Engineer: What surface does the binder cover on this target, a CDC27 family protein from Campylobacter?

Analyst: A largely helical face, where nonpolar and aromatic side chains lie among charged and polar ones. The structures and binding effects discussed here may be plausible, but all are computed and none is measured.

Engineer: The target sequence is: MPPQTVSNRNYTKVENTQKRGKVIIKTAPLKVDKNSLEEKFYASNDILYSLKLAQNAYDNRRYDEAIKWALISNEIDKDSAKSWIIFAKANYKKGNKQDALIALENFNSRVSNPEVIATIKQMKNGDLR

The starting design, a 63-residue minibinder, is: MSFLRAARRIKRAYKRGEGPEELARLASLAPIEFSPFARKFARTLLETGDYSKFYGALDDVLD

How do they meet?

Analyst: Mainly through the binder's second and third helices. The second lies against the target's Ile67, Phe87, Asn91 and Asp99, and the third against its Lys68, Leu71, Ile72 and Glu75.

Engineer: The binder's Glu21, in the second helix, has no steady target contact. What's the verdict on Glu21Ile: tighter, looser or the same?

Analyst: Tighter, by prediction, and the edit is kept. Ile21 rests against the target's Asp64, Ile67 and Lys68, though the binder's Leu29 loses a backbone hydrogen bond to Asn106. The gain probably comes from covering Ile67 and the carbon portions of its charged neighbors.

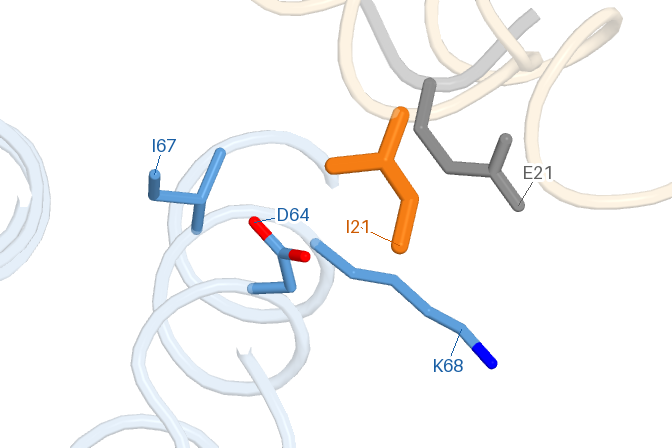
Glu21Ile beside Asp64, Ile67 and Lys68, with the old side chain gray, the new one orange and target residues blue. These views use one predicted model apiece and draw its polar contacts as dashes; the description keeps to bonds found in a majority of the models.

Engineer: The binder's Glu47, in the third helix, hydrogen-bonds to the target's Tyr42. What happens with Glu47Trp?

Analyst: Predicted binding falls sharply, and no reliable pose emerges. Tryptophan cannot accept that hydrogen bond, and its bulk may be hard to fit.

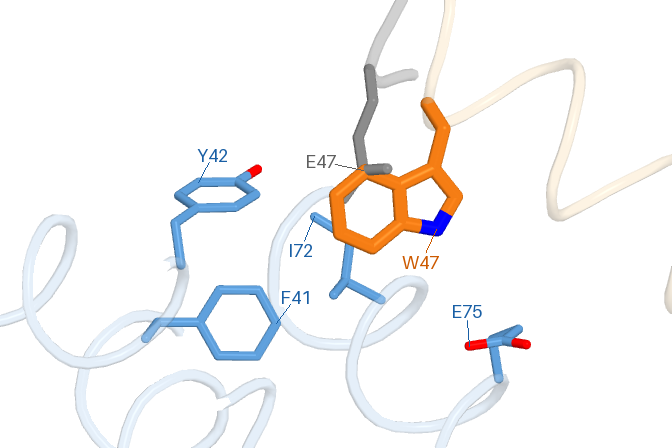
Glu47Trp with the target's Phe41, Tyr42, Ile72 and Glu75.

Engineer: In the second helix, Ala24 grazes the target's Leu71 and Leu26 its Asp99. Any benefit from Ala24Ser+Leu26Glu?

Analyst: None. The pair is a large predicted liability, leaving the placement uncertain. More polar side chains might unsettle the binder's own packing, or Asp99 might repel the glutamate, but neither edit can be singled out.

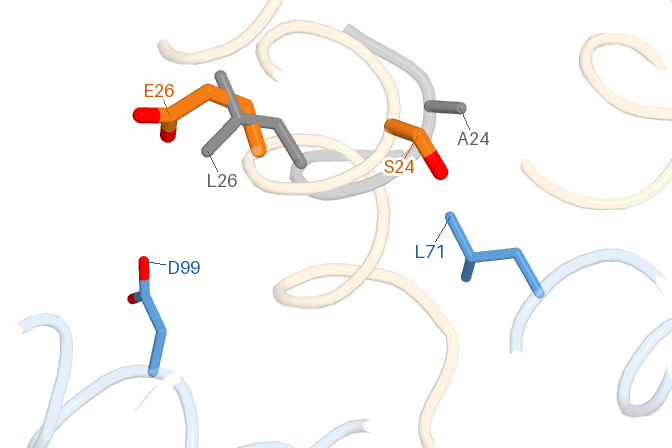
Ala24Ser+Leu26Glu with the target's Leu71 and Asp99.

Engineer: Ile21 touches the target's Asp64, Ile67 and Lys68. Does Ile21Met weaken or strengthen the association?

Analyst: It weakens it in the model. Methionine misses Lys68, and although the binder's Met1 gains contact with Ile102 and Leu29 recovers its backbone bond, that doesn't compensate. The flexible chain may fit less snugly than isoleucine.

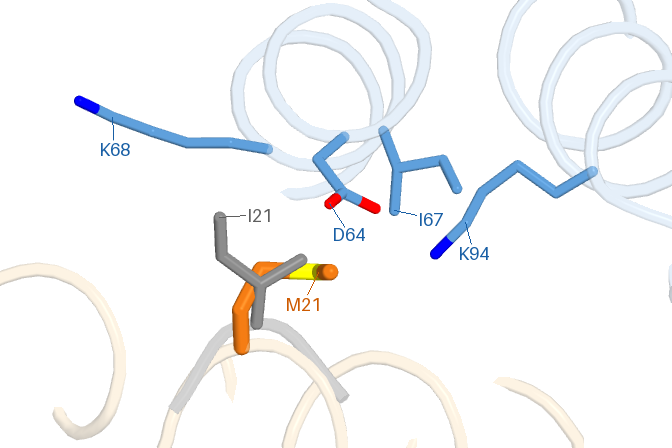
Ile21Met with the target's Asp64, Ile67, Lys68 and Lys94.

Engineer: Leu29, ending the second helix, nestles against the target's Phe87, Asp99, Ile102 and Ala103. Tighter or looser with Leu29Gln?

Analyst: Much looser, as computed, with no trustworthy pose. This patch is mostly nonpolar, so burying an amide there probably costs hydration with little in return.

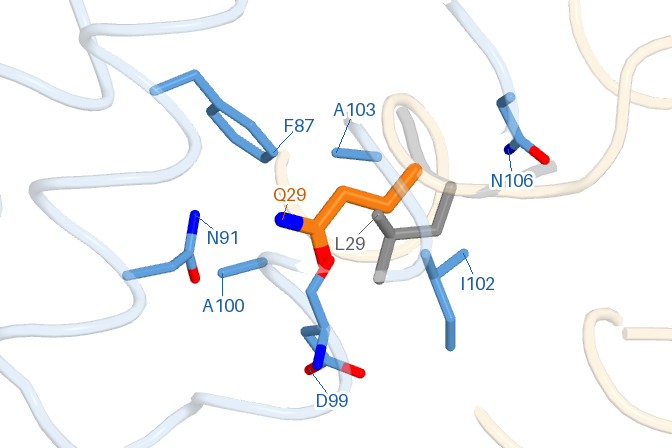
Leu29Gln among target residues including Phe87, Asp99, Ile102 and Ala103.

Engineer: The binder's Arg25 lies along the target's Ile67, Phe87 and Asn91, hydrogen-bonds to Asn91 and forms a salt bridge with Asp99. Suppose we introduce Arg25Gln.

Analyst: Expected binding drops steeply, and the binder has no dependable placement. Glutamine is shorter and neutral, so it presumably cannot combine that packing with a charge pair.

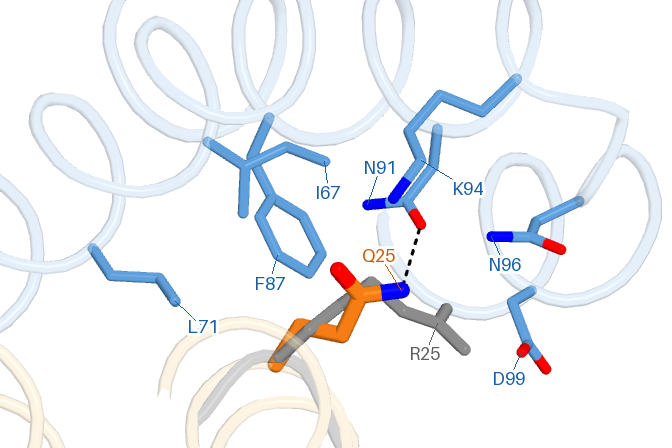
Arg25Gln with target residues including Ile67, Phe87, Asn91 and Asp99.

Engineer: The binder's Ala42, in the third helix, makes no lasting target contact. Does Ala42Ile help?

Analyst: Yes, a predicted benefit, and it joins Glu21Ile in the best design so far. Ile42 reaches the target's Leu71, as does the binder's Ser28 now, while Arg39 loses some packing against Asn74. The larger side chain likely fills space around that leucine.

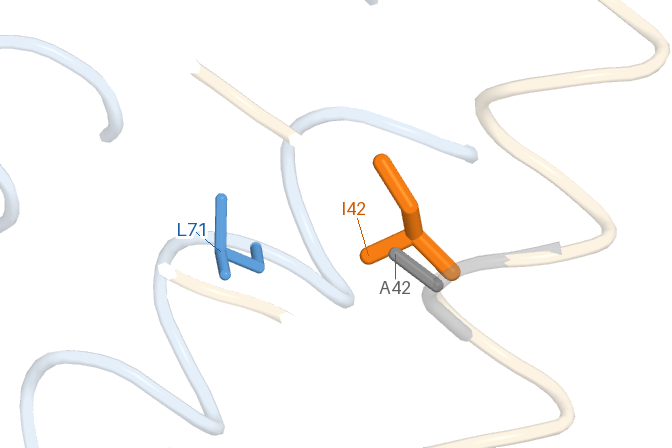
Ala42Ile next to the target's Leu71.

Engineer: With Ser28, in the second helix, now touching Leu71, does Ser28Asp strengthen or weaken binding?

Analyst: It greatly weakens predicted binding, and no convincing pose remains. A carboxylate pressed against leucine would probably shed water without finding a partner.

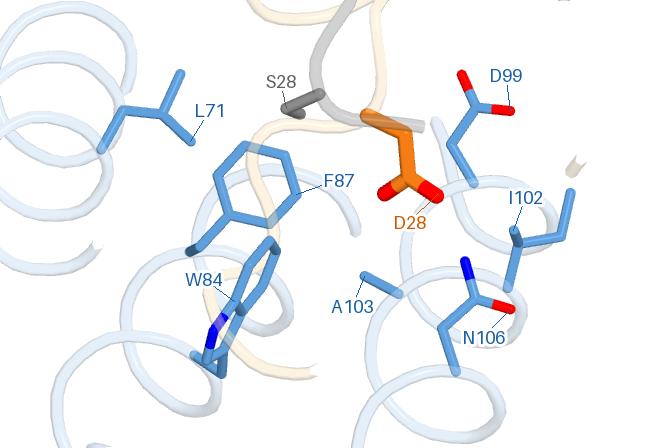
Ser28Asp with target residues including Leu71, Trp84 and Phe87.

Engineer: In the design carrying Ile42, Glu47 both hydrogen-bonds to the target's Tyr42 and leans on it. What's the verdict on Glu47Trp here?

Analyst: Looser, the prediction says. Trp47 trades Tyr42 for Ile72. Leu29 and Leu46 gain packing, but Ile21 leaves Asp64 and Ile67, and Ser28 leaves Leu71. Accommodating the ring seems to disturb other parts of the interface.

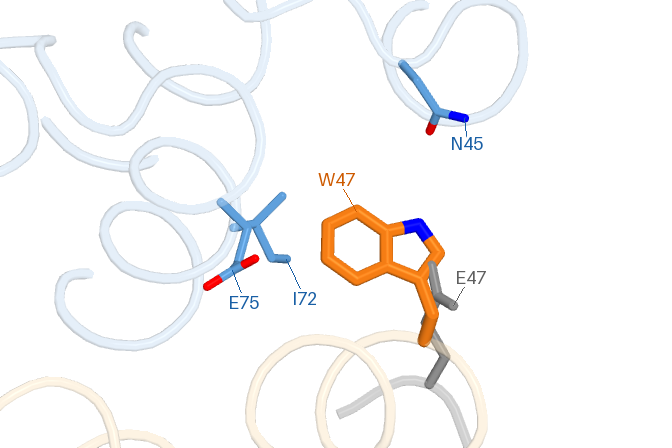
Glu47Trp with the target's Asn45, Ile72 and Glu75.

Engineer: Leu29 currently touches the target's Phe87, Asp99 and Ala103, while Ser35 in the third helix has no steady partner. What follows from Leu29Ile+Ser35Gln?

Analyst: Modelled binding increases, and both edits carry forward. Ile29 keeps Phe87 and Asp99 but not Ala103, Gln35 finds no steady partner either, and the binder's Arg9 loses its salt bridge to Asp99. These contacts don't explain the gain, and neither edit can take the credit alone.

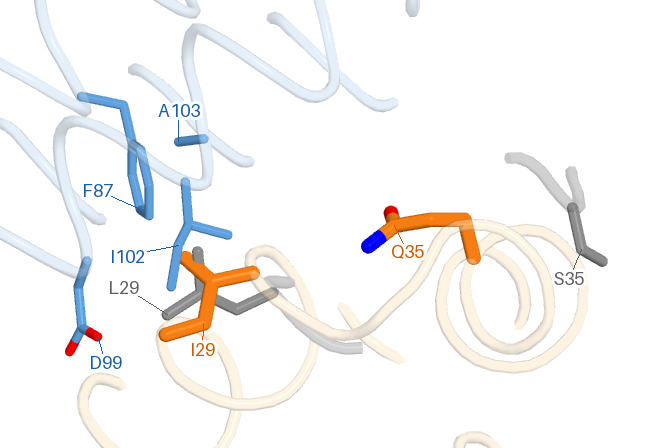
Leu29Ile+Ser35Gln with the target's Phe87, Asp99, Ile102 and Ala103.

Engineer: In the third helix, Arg39 hydrogen-bonds to the target's backbone at Asn74 and Glu75 and touches Lys78. Leu46 sits against Lys68, Leu71 and Ile72. Any benefit from Arg39Tyr+Leu46Glu?

Analyst: No, a heavy predicted cost. Tyr39 merely rests on Glu75. Glu46 forms a hydrogen bond to Tyr42 and a salt bridge with Lys68, and a few contacts appear elsewhere, but Ile21 slips off Asp64 and Ile67. The gains apparently cannot replace the lost packing and backbone bonds, though each edit's share is unknown.

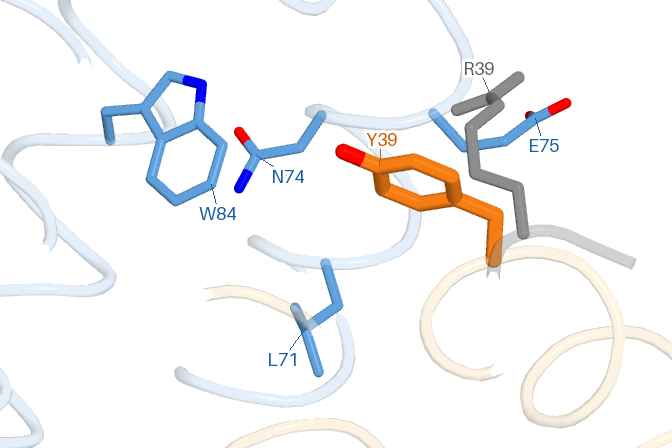
Arg39Tyr with the target's Leu71, Asn74, Glu75 and Trp84.

Engineer: Arg25 still spans the target's Ile67, Phe87, Asn91 and Asp99. Does Arg25Lys weaken or strengthen the association?

Analyst: It weakens it greatly, by prediction. Lysine retains Phe87 and the Asp99 salt bridge but loses Ile67 and Asn91. Charge alone seems insufficient, and arginine's reach and flat, hydrogen-bonding tip probably matter too.

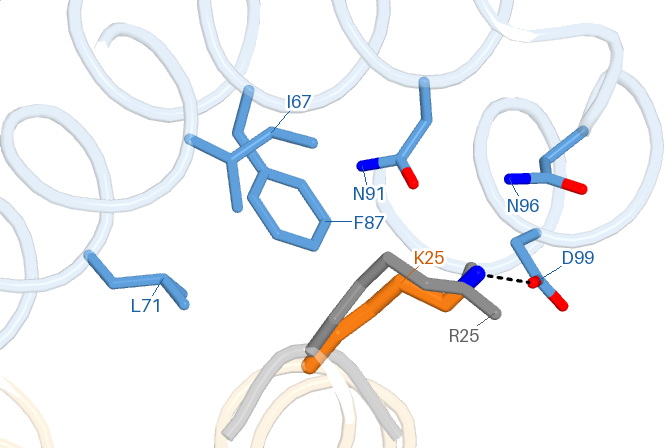
Arg25Lys with target residues including Ile67, Phe87, Asn91 and Asp99.

Engineer: Leu46 lies on the target's Lys68, Leu71 and Ile72. Is Leu46Trp tighter, looser or the same?

Analyst: Far looser in the model. The binder shifts, Trp46 has no steady contact, Ile21 loses Asp64 and Ile67, and the binder's Arg43 loses Phe41. The ring is likely too large for the space leucine occupies.

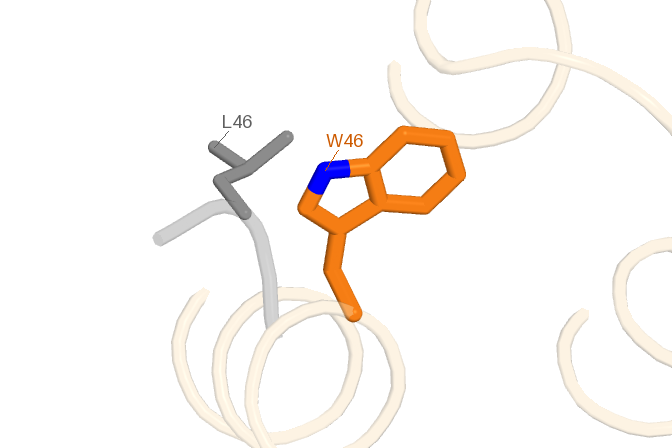
Close-up of the binder's Leu46Trp edit.

Engineer: Ile32, at the start of the third helix, just brushes the target's Asn106 and Ser109. What does Ile32Pro do?

Analyst: Computed binding decreases. Proline makes no lasting contact, but so little is lost that contacts hardly explain it. Its rigid backbone might alter the adjoining loop.

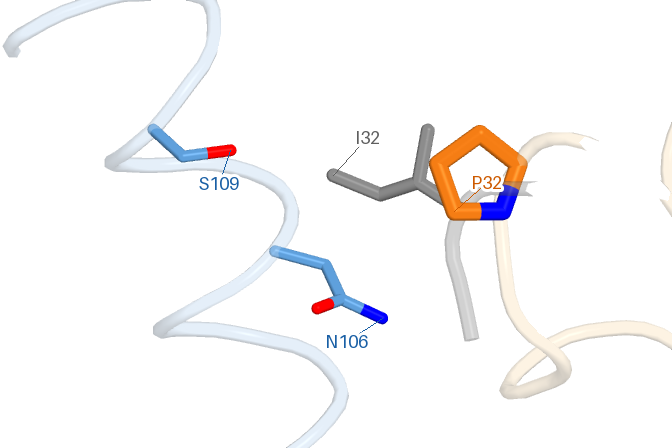
Ile32Pro near the target's Asn106 and Ser109.

Engineer: Glu47 still hydrogen-bonds to and touches the target's Tyr42. Anything to gain from Glu47Met?

Analyst: No, it's a predicted liability. Methionine touches Tyr42 and Ile72, but the hydrogen bond goes, and Arg43 loses Ile72. As with tryptophan, nonpolar contact seems a poor substitute for that bond.

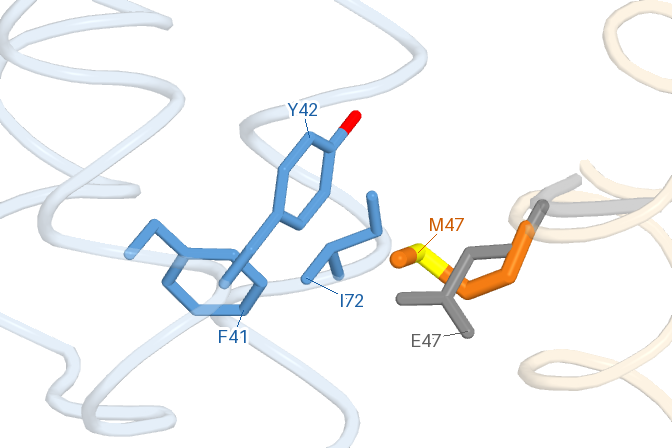
Glu47Met with the target's Phe41, Tyr42 and Ile72.

Engineer: Arg25 links the target's Ile67, Phe87, Asn91 and Asp99, and Arg39 holds the Asn74 and Glu75 backbone. Is the association stronger or weaker with Arg25His+Arg39His?

Analyst: Much weaker, as modelled. His25 touches Phe87 and hydrogen-bonds to Asn91 and Asp99, but lacks the salt bridge and Ile67 contact. His39 holds only Glu75, and Ile21 loses Ile67 and Lys68. Histidine may be too short and too weakly charged at either position, or both.

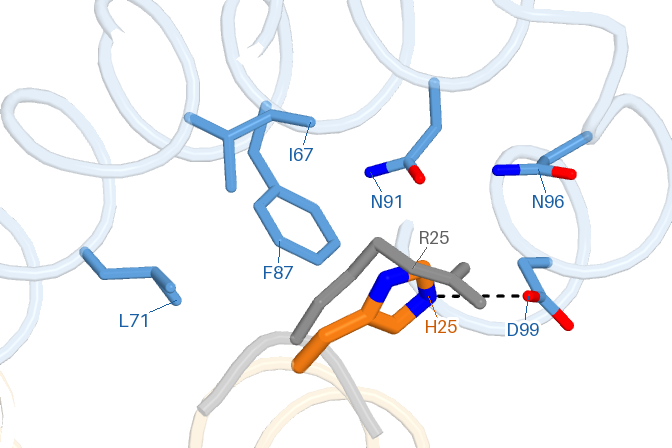
Arg25His with target residues including Ile67, Phe87, Asn91 and Asp99.

Engineer: Ala30, in the loop after the second helix, makes a backbone hydrogen bond to the target's Asn106. Leu46 covers Lys68, Leu71 and Ile72. Your verdict on Ala30Lys+Leu46Ala?

Analyst: Much looser by prediction, with the pose left in doubt. Alanine probably leaves a gap where leucine packs, but the lysine could also contribute.

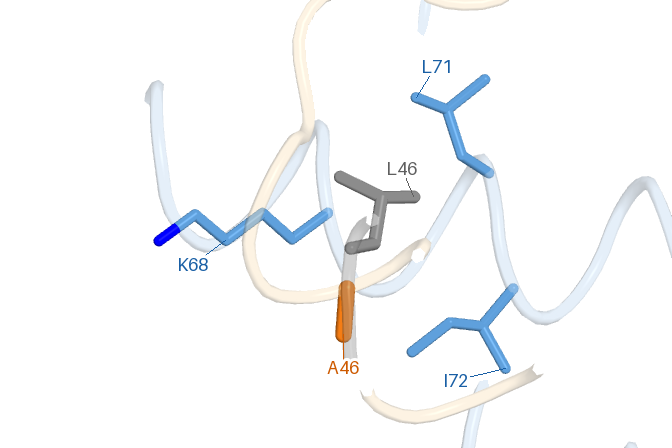
Leu46Ala with the target's Lys68, Leu71 and Ile72.

Engineer: Ile21 remains against the target's Asp64, Ile67 and Lys68. What happens with Ile21Thr?

Analyst: Expected binding goes down. Threonine keeps only Ile67. It is branched like isoleucine but smaller and more polar, so together with methionine it suggests that both shape and nonpolar bulk count.

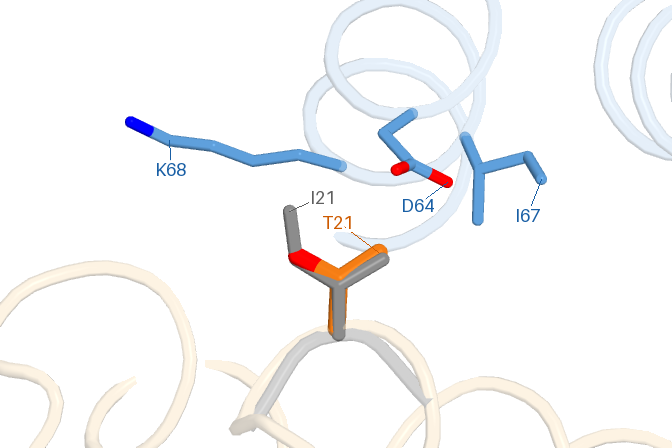
Ile21Thr with the target's Asp64, Ile67 and Lys68.

Engineer: Ser28 sits against the target's Leu71 and Trp84, and Glu47 bonds to its Tyr42. Any benefit from Ser28Glu+Glu47Leu?

Analyst: None, and the predicted loss is large. The binder adopts another pose, where neither new residue has a steady contact. An acid beside nonpolar residues and a lost hydrogen bond both fit earlier variants, so either could be responsible.

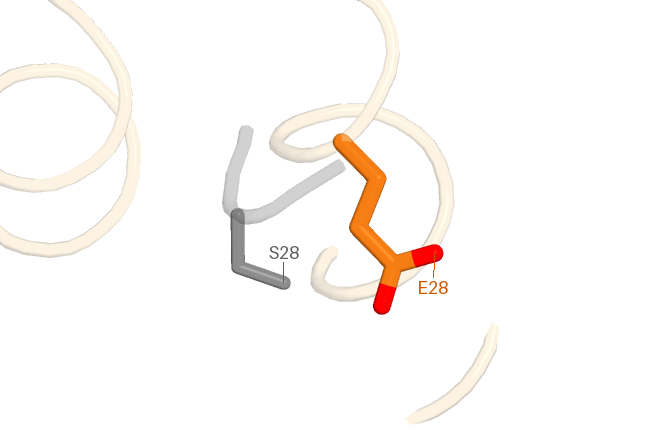
Close-up of the binder's Ser28Glu edit.

Engineer: Which design comes out best overall?

Analyst: The one with Glu21Ile+Leu29Ile+Ser35Gln+Ala42Ile. It is predicted to bind far better than the start, with a confidently modelled interface. Its sequence is: MSFLRAARRIKRAYKRGEGPIELARLASIAPIEFQPFARKFIRTLLETGDYSKFYGALDDVLD

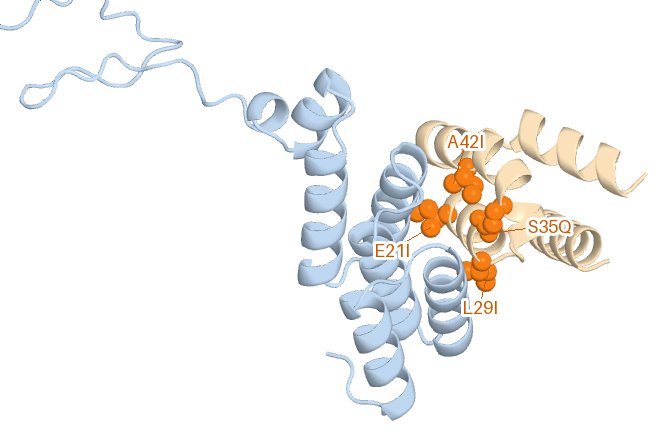
The final complex, with the target pale blue, the binder pale orange and side chains that differ from the start as orange spheres.

Engineer: So what does this target want from a binder?

Analyst: The predictions favor moderately sized nonpolar side chains: isoleucine at binder position 21 over the target's Ile67, isoleucine or leucine at 29 against Phe87, and leucine at 46 on Leu71 and Ile72. Isoleucine also beats alanine at 42, although it has no steady target contact in the final design. Small, neutral Ser28 suits the spot beside Leu71 and Trp84.

Among polar residues, they favor Arg25 for Asn91 and Asp99, and Glu47 for Tyr42. The final interface also includes Ala30's backbone bond to Asn106, Arg39's bonds to the target backbone and Arg43's bonds to Asn45 and Glu75, though no variant isolates their value.

They argue against an acid at 28, glutamine at 29, proline at 32, tryptophan at 46, nonpolar replacements at 47, and giving up arginine at 25, even for lysine.